The target is a bacterial ERCC4 domain-containing protein, or possibly one domain of it. Its site consists mainly of a helix near the C-terminus and the loops beside it.

Target sequence: MRIIADTREQRVFTFSKYDAEVERATLPTADYSLPGFQDRVGIERKELGDLVGCLMGANRERFEKELRRLSAYELKAVVIEASMRDVADGLYRSEMKPHAVLQSVLAFQVRYGVPFLFCGDRAGAEYTTFWLLAKFMREIEMRFKTATKVQAPAKEAAA

The binder is a nanobody, with the starting sequence: QVQLQESGGGLVQPGGSLRLSCAASGFTFSKSIMSWVRQAPGEGREWVSSIHIKGGYTWYADSVKGRFTIARDNVKNTLYLLMDSLKSDDTAVYYCAKTTILRGQVRFDYWGQGTQVTVSS

A model of the two together, with the target as the first chain:
């Protein structure tokens, strides 16, 4: 499976344990997408420190603009390289209280309809990113297989 | 007017190769998903392969994976199907189709006239 990693992603997943080829290209939004789906599929990767940083100060408005763009996507998620327990235990450098972090995540998930997935660690976030992309492509493949079994031609092209 | 014209079919021996072409006009080819669909004698139509825009993702039916290659030339507005290791089961009329994928739904909006592929000794 070919995966696009955004050129701005500094700590790119290699997907070395998966049947994947990583291509670097500029994405309009998010860190990972698929060829031909760059405006419909977007997976955003966040370390816990990055997530907390995005909730503070001027970064909050910038992050909300990104979530607003993602809200229109067919496949969208924020994959977080931490657990909810890591947040609750304050395992980040910022002084933002754990309750405020979690409340902001939940508010944004409701406001923008973008899932926030606490994947435990980097390996969990890589696993989740790969399989979300693979399942999206599998659903399309299944629809192709079904469509020709039951569909009469809608129109013939003019000769 | 959407126009799709398949060519390159013919008679070939088992294990042989063919390249099908589909000339497209009357729509923005580079922004359209394109598919190959085949119909064997006395059977329904079977999806073969699809290709997304801008040399994007490709999909293959299990029966053709590793043997067939879909390709597109957005400059010439032409869709290709490179068929290798052909088997008698590949005998069919092959159609080029303009395709829409929306929210997990797939539709073949327009079809060409088809080109006959016959695999026999």
């Amino acid at each position: 499976m070919r995966i696009i990693a955004d050129t701005r992603e500094q700590r790119v997943f290699t997907f070395s344990k998966y049947d994947a080829e990583v291509e670097r290209a500029t994405l309009p939004t998010a860190d990972y997408s698929l060829p031909g789906f760059q405006d419909r599929v977007g997976i955003e990767r966040k370390e816990l420190g990055d997530l907390v940083g995005c909730l503070m100060g001027a970064n909050r408005e910038r992050f909300e603009k990104e979530l607003r763009r993602l809200s229109a996507y067919e496949l969208k998620a924020v994959v977080i390289e931490a657990s909810m327990r890591d947040v609750a235990d304050g395992l980040y450098r910022s002084e933002m209280k754990p309750h405020a972090v979690l409340q902001s995540v939940l508010a944004f998930q409701v406001r923008y309809g973008v899932p926030f997935l606490f994947c435990g660690d980097r390996a969990g976030a890589e696993y989740t990113t790969f399989w979300l992309l693979a399942k999206f492509m599998r659903e399309i493949e299944m629809r192709f297989k079904t469509a020709t079994k039951v569909q009469a031609p809608a129109k013939e092209a003019a000769a | 007017q959407v126009q799709l014209q398949e060519s390159g079919g013919g008679l070939v021996q088992p294990g042989g190769s063919l390249r099908l072409s589909c000339a497209a006009s009357g729509f923005t080819f580079s922004k359209s998903i394109m598919s190959w669909v085949r119909q064997a004698p006395g059977e329904g139509r079977e999806w073969v392969s699809s290709i997304h825009i801008k040399g994007g993702y490709t999909w293959y039916a299990d029966s053709v994976k590793g043997r067939f290659t879909i390709a597109r030339d957005n400059v010439k507005n032409t869709l290709y199907l490179l068929m290798d290791s052909l088997k008698s089961d590949d005998t069919a009329v092959y159609y080029c189709a303009k395709t829409t994928i929306l929210r997990g739904q797939v539709r073949f909006d327009y079809w060409g006239q088809g080109t006959q592929v016959t695999v026999s000794s």

Residues are numbered sequentially along each chain, not by an antibody scheme. Each round makes one or two swaps in the incumbent, the best nanobody so far. All structures and binding outcomes here are computed predictions, not measurements.

## Round 1: Position 52

With phenylalanine in place of His52 in CDR2, predicted affinity is about the same. Both rings lie against target Gly36 and Phe37, but only histidine hydrogen-bonds to the Gly36 backbone. That bond appears dispensable when another ring fills the space. The starting design remains the incumbent.

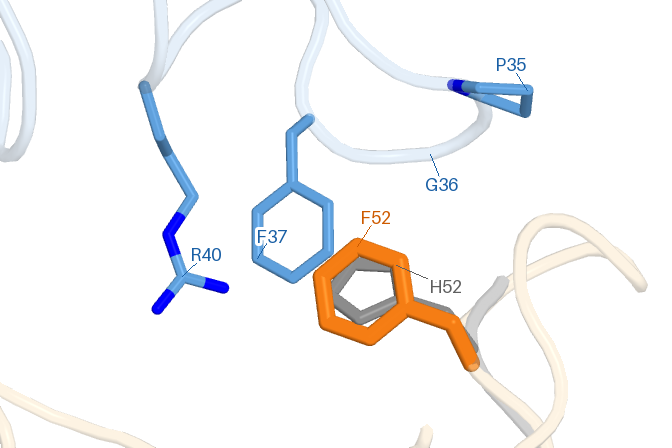
Phenylalanine (orange) in place of His52 (gray), with target Pro35, Gly36, Phe37 and Arg40 in blue. Only one of the repeated predictions is pictured each time, with dashes for its possible hydrogen bonds; some don't hold up in repeat predictions, and the text doesn't count them.

## Round 2: Positions 50 and 52

Tryptophan in place of Ser50, together with phenylalanine in place of His52, leaves predicted affinity essentially unchanged. In CDR2, Ser50 touches target Phe144, and tryptophan reaches Ile140 as well. However, the nanobody's Trp59 loses contact with target Phe37, Ile140 and Phe144, so gains and losses may cancel. Neither swap is kept.

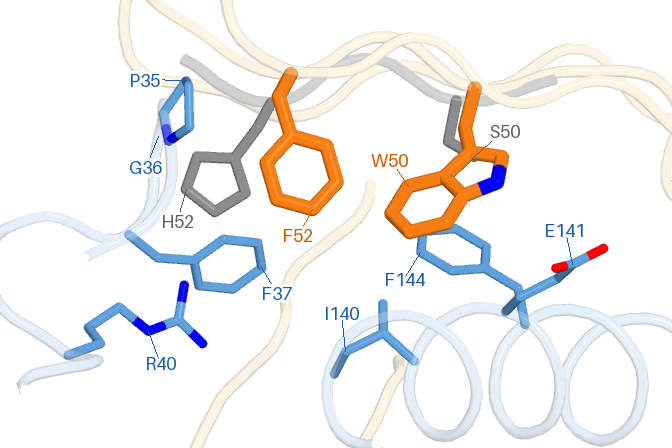
Tryptophan in place of Ser50 and phenylalanine in place of His52, with target Gly36, Phe37, Ile140 and Phe144.

## Round 3: Position 55

Alanine in place of Gly55 in CDR2 gives higher predicted affinity. The backbone hydrogen bond to target Arg2 persists, and alanine adds contact with target Pro35. A methyl group against the nonpolar proline ring plausibly explains the gain, though a backbone hydrogen bond also appears from nanobody Arg103 to target Glu74. Ala55 is carried forward.

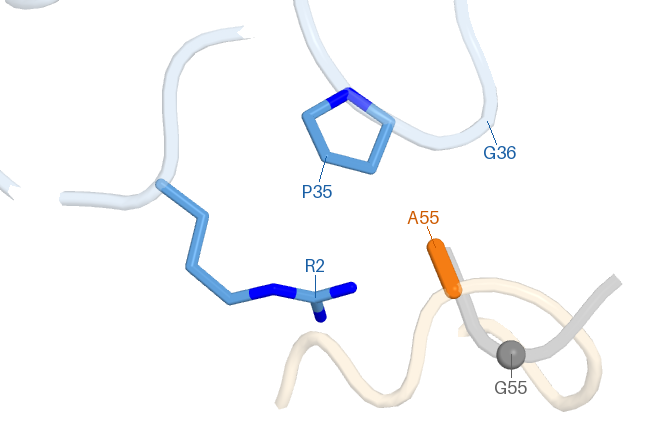
Alanine in place of Gly55, with target Arg2, Pro35 and Gly36.

## Round 4: Position 57

With arginine in place of Tyr57 in CDR2, predicted affinity holds steady. Tyrosine rests against target Pro35 and Met137 and hydrogen-bonds to the Arg2 backbone, whereas arginine keeps only the Met137 contact. Tyrosine's extra interactions seem to bring little net benefit. The incumbent stands.

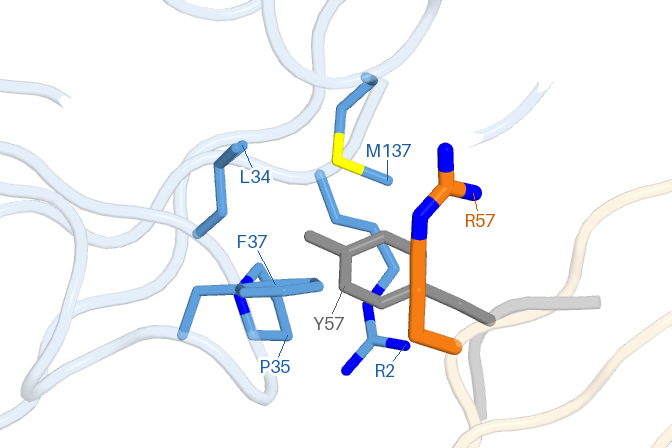
Arginine in place of Tyr57, with target Arg2, Pro35 and Met137.

## Round 5: Positions 55 and 59

Asparagine in place of both Ala55 and Trp59 in CDR2 makes predicted affinity much lower. In the incumbent, alanine meets target Pro35, while tryptophan spans Met137, Ile140, Glu141 and Phe144 on the target helix. Small polar amides probably suit these largely nonpolar surfaces poorly, but the variant cannot be placed reliably, and the effects of the two swaps cannot be separated. Both are dropped.

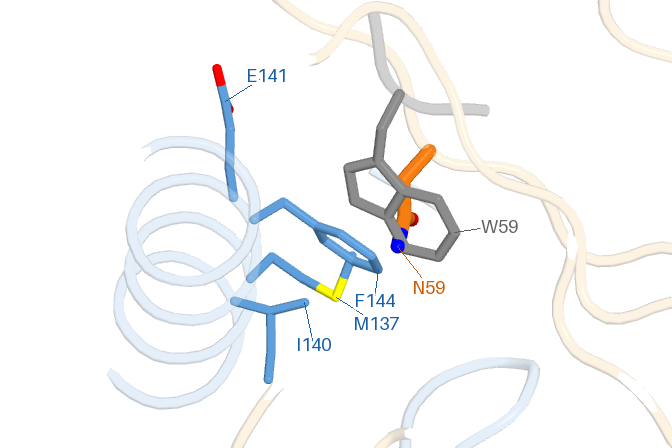
Asparagine in place of Trp59, with target Met137, Ile140, Glu141 and Phe144.

## Round 6: Position 57

With valine in place of Tyr57, predicted affinity is higher. Valine keeps the contact with target Pro35 and gives up those with Met137 and the Arg2 backbone. Lost contacts do not explain a gain, but a compact, branched side chain may fit beside the proline more comfortably. Val57 joins the incumbent.

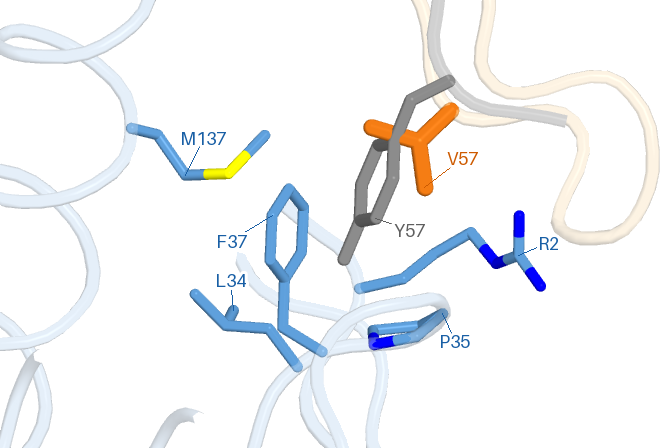
Valine in place of Tyr57, with target Arg2, Pro35 and Met137.

## Round 7: Positions 56 and 108

Arginine in place of Gly56 in CDR2 and isoleucine in place of Phe108 in CDR3 together lower predicted affinity. Glycine only grazes target Arg2; arginine presses a like charge against it, although it also forms a salt bridge with target Glu23. Isoleucine still meets target Thr148 but loses the ring's packing against Ala147 and Gln151. Either repulsion or reduced coverage could be responsible, and neither swap is retained.

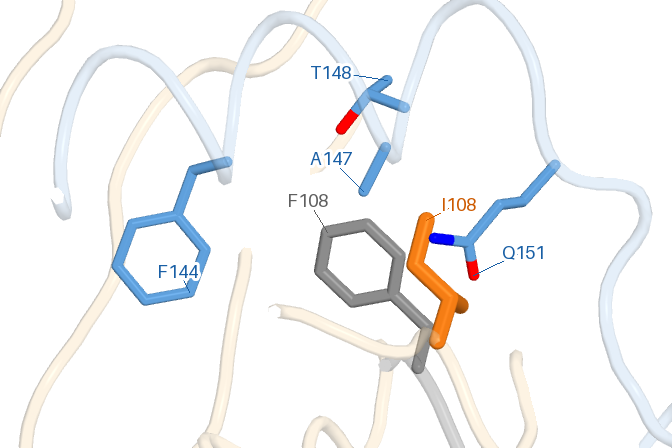
Isoleucine in place of Phe108, with target Phe144, Ala147, Thr148 and Gln151.

## Round 8: Position 50

Aspartate in place of Ser50 lowers predicted affinity sharply. The variant yields no trustworthy model of the complex, but the serine it replaces sits against target Phe144. Burying a carboxylate beside that ring would probably strip away its water without supplying a compensating charge. Serine stays.

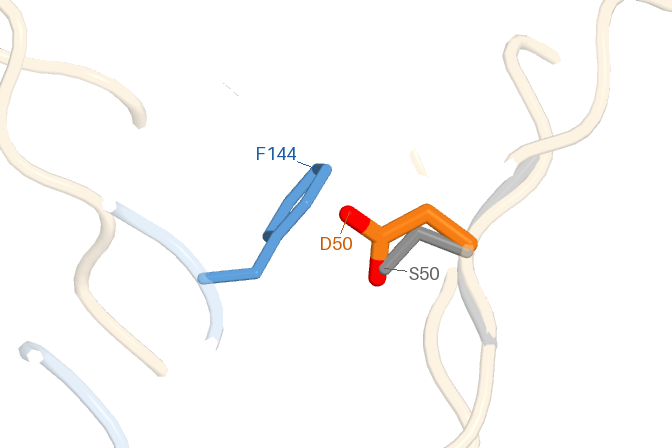
Aspartate in place of Ser50, superimposed on the incumbent's pose, with target Phe144.

## Round 9: Position 107

Tyrosine in place of Arg107 in CDR3 makes no appreciable difference to predicted affinity. Either side chain only brushes target Gln151, which suggests that neither the charge nor the ring contributes much here. The incumbent keeps arginine.

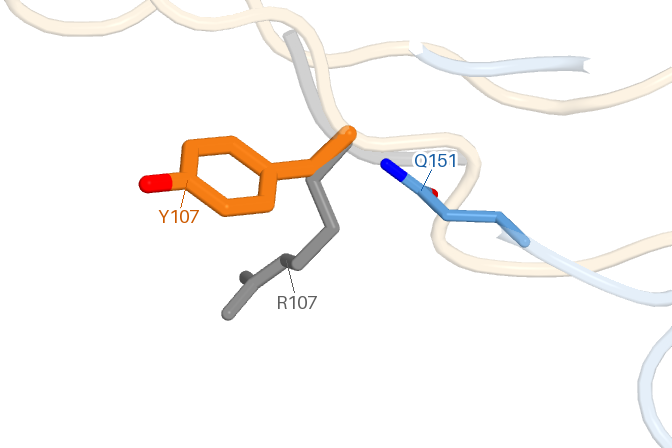
Tyrosine in place of Arg107, with target Gln151.

## Round 10: Position 59

With valine in place of Trp59, predicted affinity is far lower. Tryptophan covers target Phe37, Met137, Ile140, Glu141 and Phe144 and donates a hydrogen bond to the Met137 backbone. Valine reaches only Glu141 and Phe144. This isolated swap suggests that the broad indole matters because it bridges the target's loop and helix. Trp59 is retained.

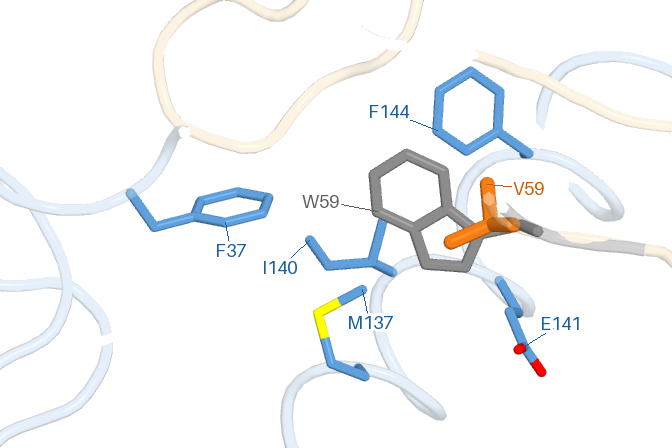
Valine in place of Trp59, with target Phe37, Met137, Ile140, Glu141 and Phe144.

## Round 11: Positions 50 and 107

Tyrosine in place of both Ser50 and Arg107 gives much lower predicted affinity. Position 50 still meets target Phe144 and position 107 still skims Gln151, but nanobody Ala55 loses its hold on target Arg2 and Pro35. Since Tyr107 alone is neutral, suspicion falls on Tyr50. Bulk cannot be the whole explanation, because tryptophan is tolerated there in round 2, albeit in a different background. Both swaps are discarded.

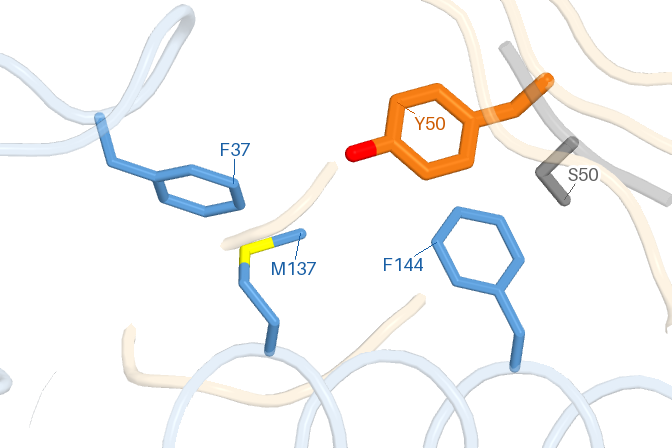
Tyrosine in place of Ser50, with target Phe37, Met137 and Phe144.

## Round 12: Positions 57 and 99

With glycine in place of Val57 and isoleucine in place of Thr99 in CDR3, predicted affinity is lower. Glycine has no side chain to lay against target Pro35 and makes only glancing contact with Arg2. Isoleucine, though larger than threonine, engages target Phe144 less. Either loss of packing may contribute, and the incumbent is unchanged.

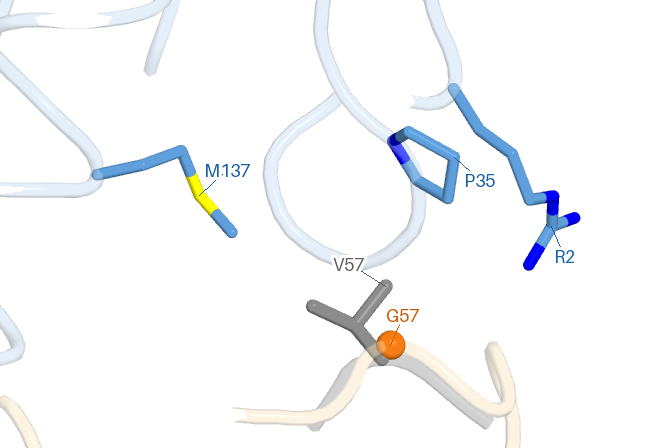
Glycine in place of Val57, with target Arg2, Pro35 and Met137.

## Round 13: Position 57

Phenylalanine in place of Val57 sends predicted affinity far lower. The ring settles against target Met137 and leaves Pro35. Tyrosine also ranks below valine, so compact shape seems to matter more here than the amount of nonpolar surface. Valine stays.

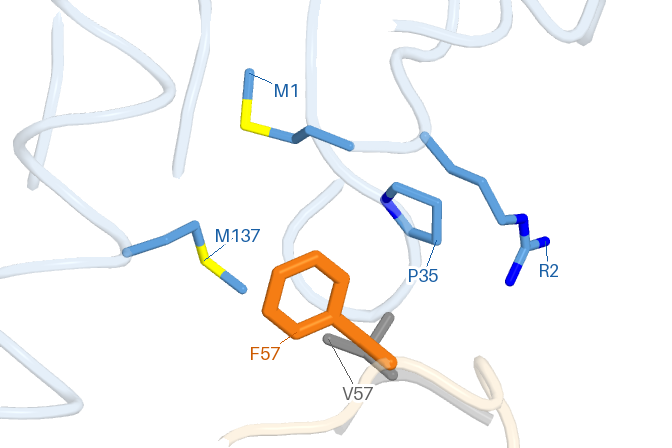
Phenylalanine in place of Val57, with target Arg2, Pro35 and Met137.

## Round 14: Positions 106 and 107

Isoleucine in place of Val106 and lysine in place of Arg107, both in CDR3, leave predicted affinity about level. Like valine, isoleucine lies against target Arg143, Phe144 and Ala147 and makes a backbone hydrogen bond to Gln151. Lysine, like arginine, scarcely reaches target Gln151. These conservative swaps preserve both chemistry and contacts, and neither is adopted.

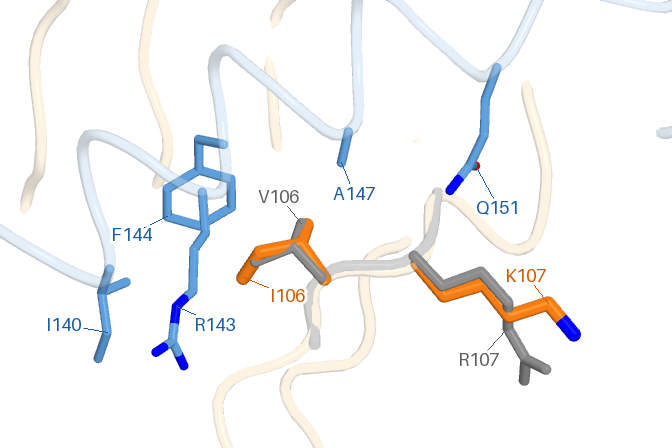
Isoleucine in place of Val106 and lysine in place of Arg107, with target Arg143, Phe144, Ala147 and Gln151.

## Round 15: Position 59

With isoleucine in place of Trp59, predicted affinity is much lower. As with valine, contacts with target Glu141 and Phe144 survive, while those with Phe37, Met137 and Ile140 disappear, along with the hydrogen bond. Hydrophobicity alone apparently cannot replace the indole's reach and its NH donor. The swap is rejected.

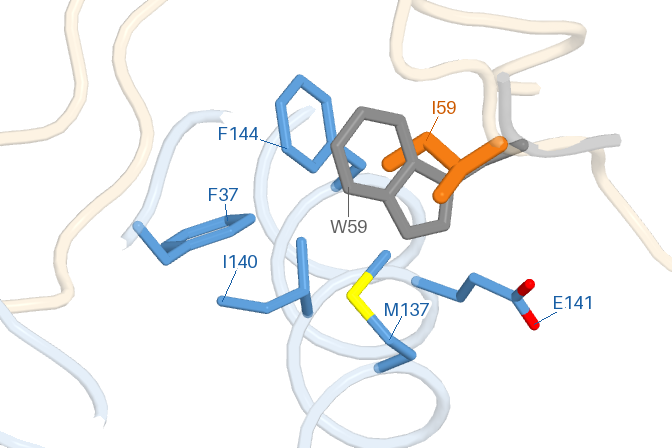
Isoleucine in place of Trp59, with target Phe37, Met137, Ile140, Glu141 and Phe144.

## Round 16: Positions 99 and 101

Valine in place of Thr99 and glutamate in place of Ile101, both in CDR3, give higher predicted affinity. Valine resembles threonine in shape and keeps the contact with target Phe144, with no hydroxyl to bury. Glutamate trades isoleucine's packing against target Ile140 and Phe144, and its backbone hydrogen bond to Arg40, for a salt bridge with that arginine. Either swap could supply the gain, and both enter the incumbent.

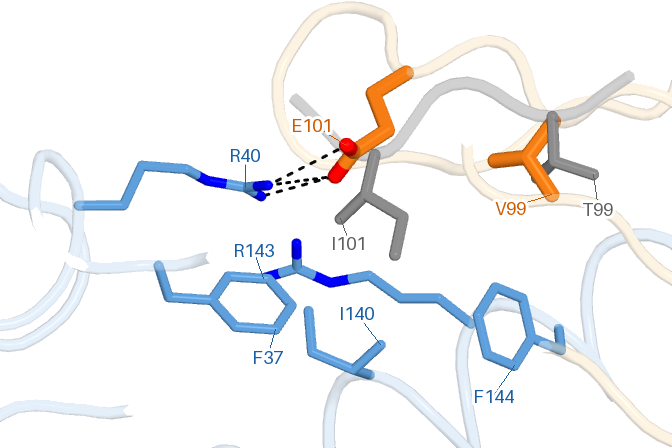
Valine in place of Thr99 and glutamate in place of Ile101, with target Arg40, Ile140 and Phe144.

## Round 17: Positions 57 and 59

Leucine in place of both Val57 and Trp59 results in lower predicted affinity. Position 57 shifts from target Pro35 to Phe37 and Met137, while position 59 retains only target Glu141 and Phe144. Leu57 thus covers some of the surface that tryptophan vacates, perhaps explaining why the drop is milder than with other replacements of Trp59. Neither leucine is kept.

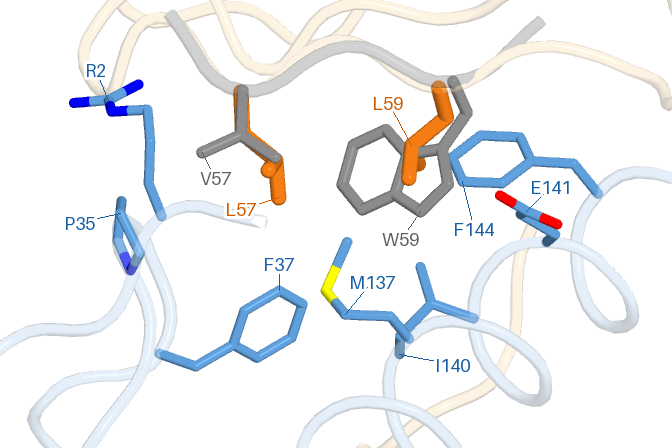
Leucine in place of both Val57 and Trp59, with target Pro35, Phe37, Met137, Glu141 and Phe144.

## Round 18: Positions 56 and 108

With valine in place of Gly56 and lysine in place of Phe108, predicted affinity is far lower. No dependable binding geometry emerges, so the new contacts are unknown. Lysine would bring a charge to where phenylalanine covers target Phe144, Ala147 and Thr148, and valine might strain the CDR2 backbone near target Arg2. The round cannot distinguish these possibilities, and the incumbent stands.

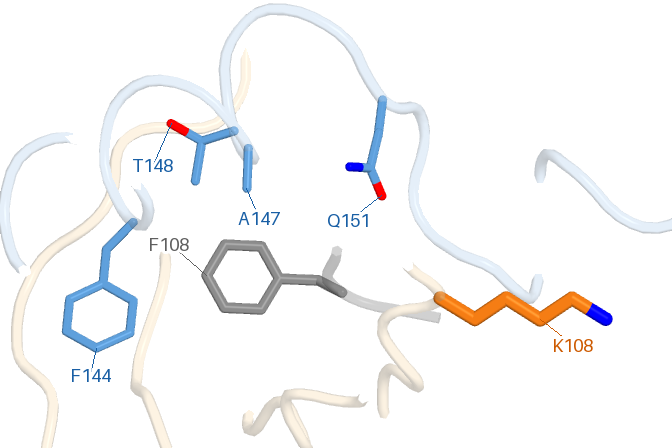
Lysine in place of Phe108, superimposed on the incumbent's pose, with target Phe144, Ala147, Thr148 and Gln151.

## The resulting design

The best design is the incumbent from round 16, with alanine in place of Gly55, valine in place of Tyr57, valine in place of Thr99 and glutamate in place of Ile101. Its predicted affinity is much higher than that of the start, and its interface is modelled with confidence.

Final sequence: QVQLQESGGGLVQPGGSLRLSCAASGFTFSKSIMSWVRQAPGEGREWVSSIHIKAGVTWYADSVKGRFTIARDNVKNTLYLLMDSLKSDDTAVYYCAKVTELRGQVRFDYWGQGTQVTVSS

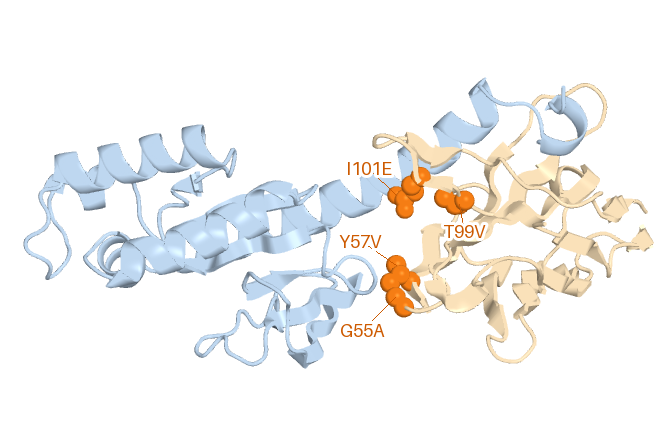
The final complex, with the target in pale blue, the nanobody in pale orange and side chains that differ from the start as orange spheres.

The predictions favor a binder that surrounds target Phe144 with mostly nonpolar side chains, here including Trp47, Trp59, Val99, Val106 and Phe108. The evidence is strongest for tryptophan at position 59, where every variant with a smaller residue has lower predicted affinity. Phenylalanine appears preferable at 108 and glycine at 56, although the two are only ever changed together.

Around this core, the predictions favor compact nonpolar residues against target Pro35, namely alanine at 55 and valine at 57. They also favor valine at 99 combined with glutamate at 101, which faces target Arg40. There is latitude elsewhere in the nanobody: position 52 accepts histidine or phenylalanine, 106 valine or isoleucine, and 107 arginine, lysine or tyrosine.

On the same computed evidence, the choices to avoid are a smaller side chain at 59, an aromatic ring at 57, and aspartate or probably tyrosine at 50, where serine serves well beside target Phe144.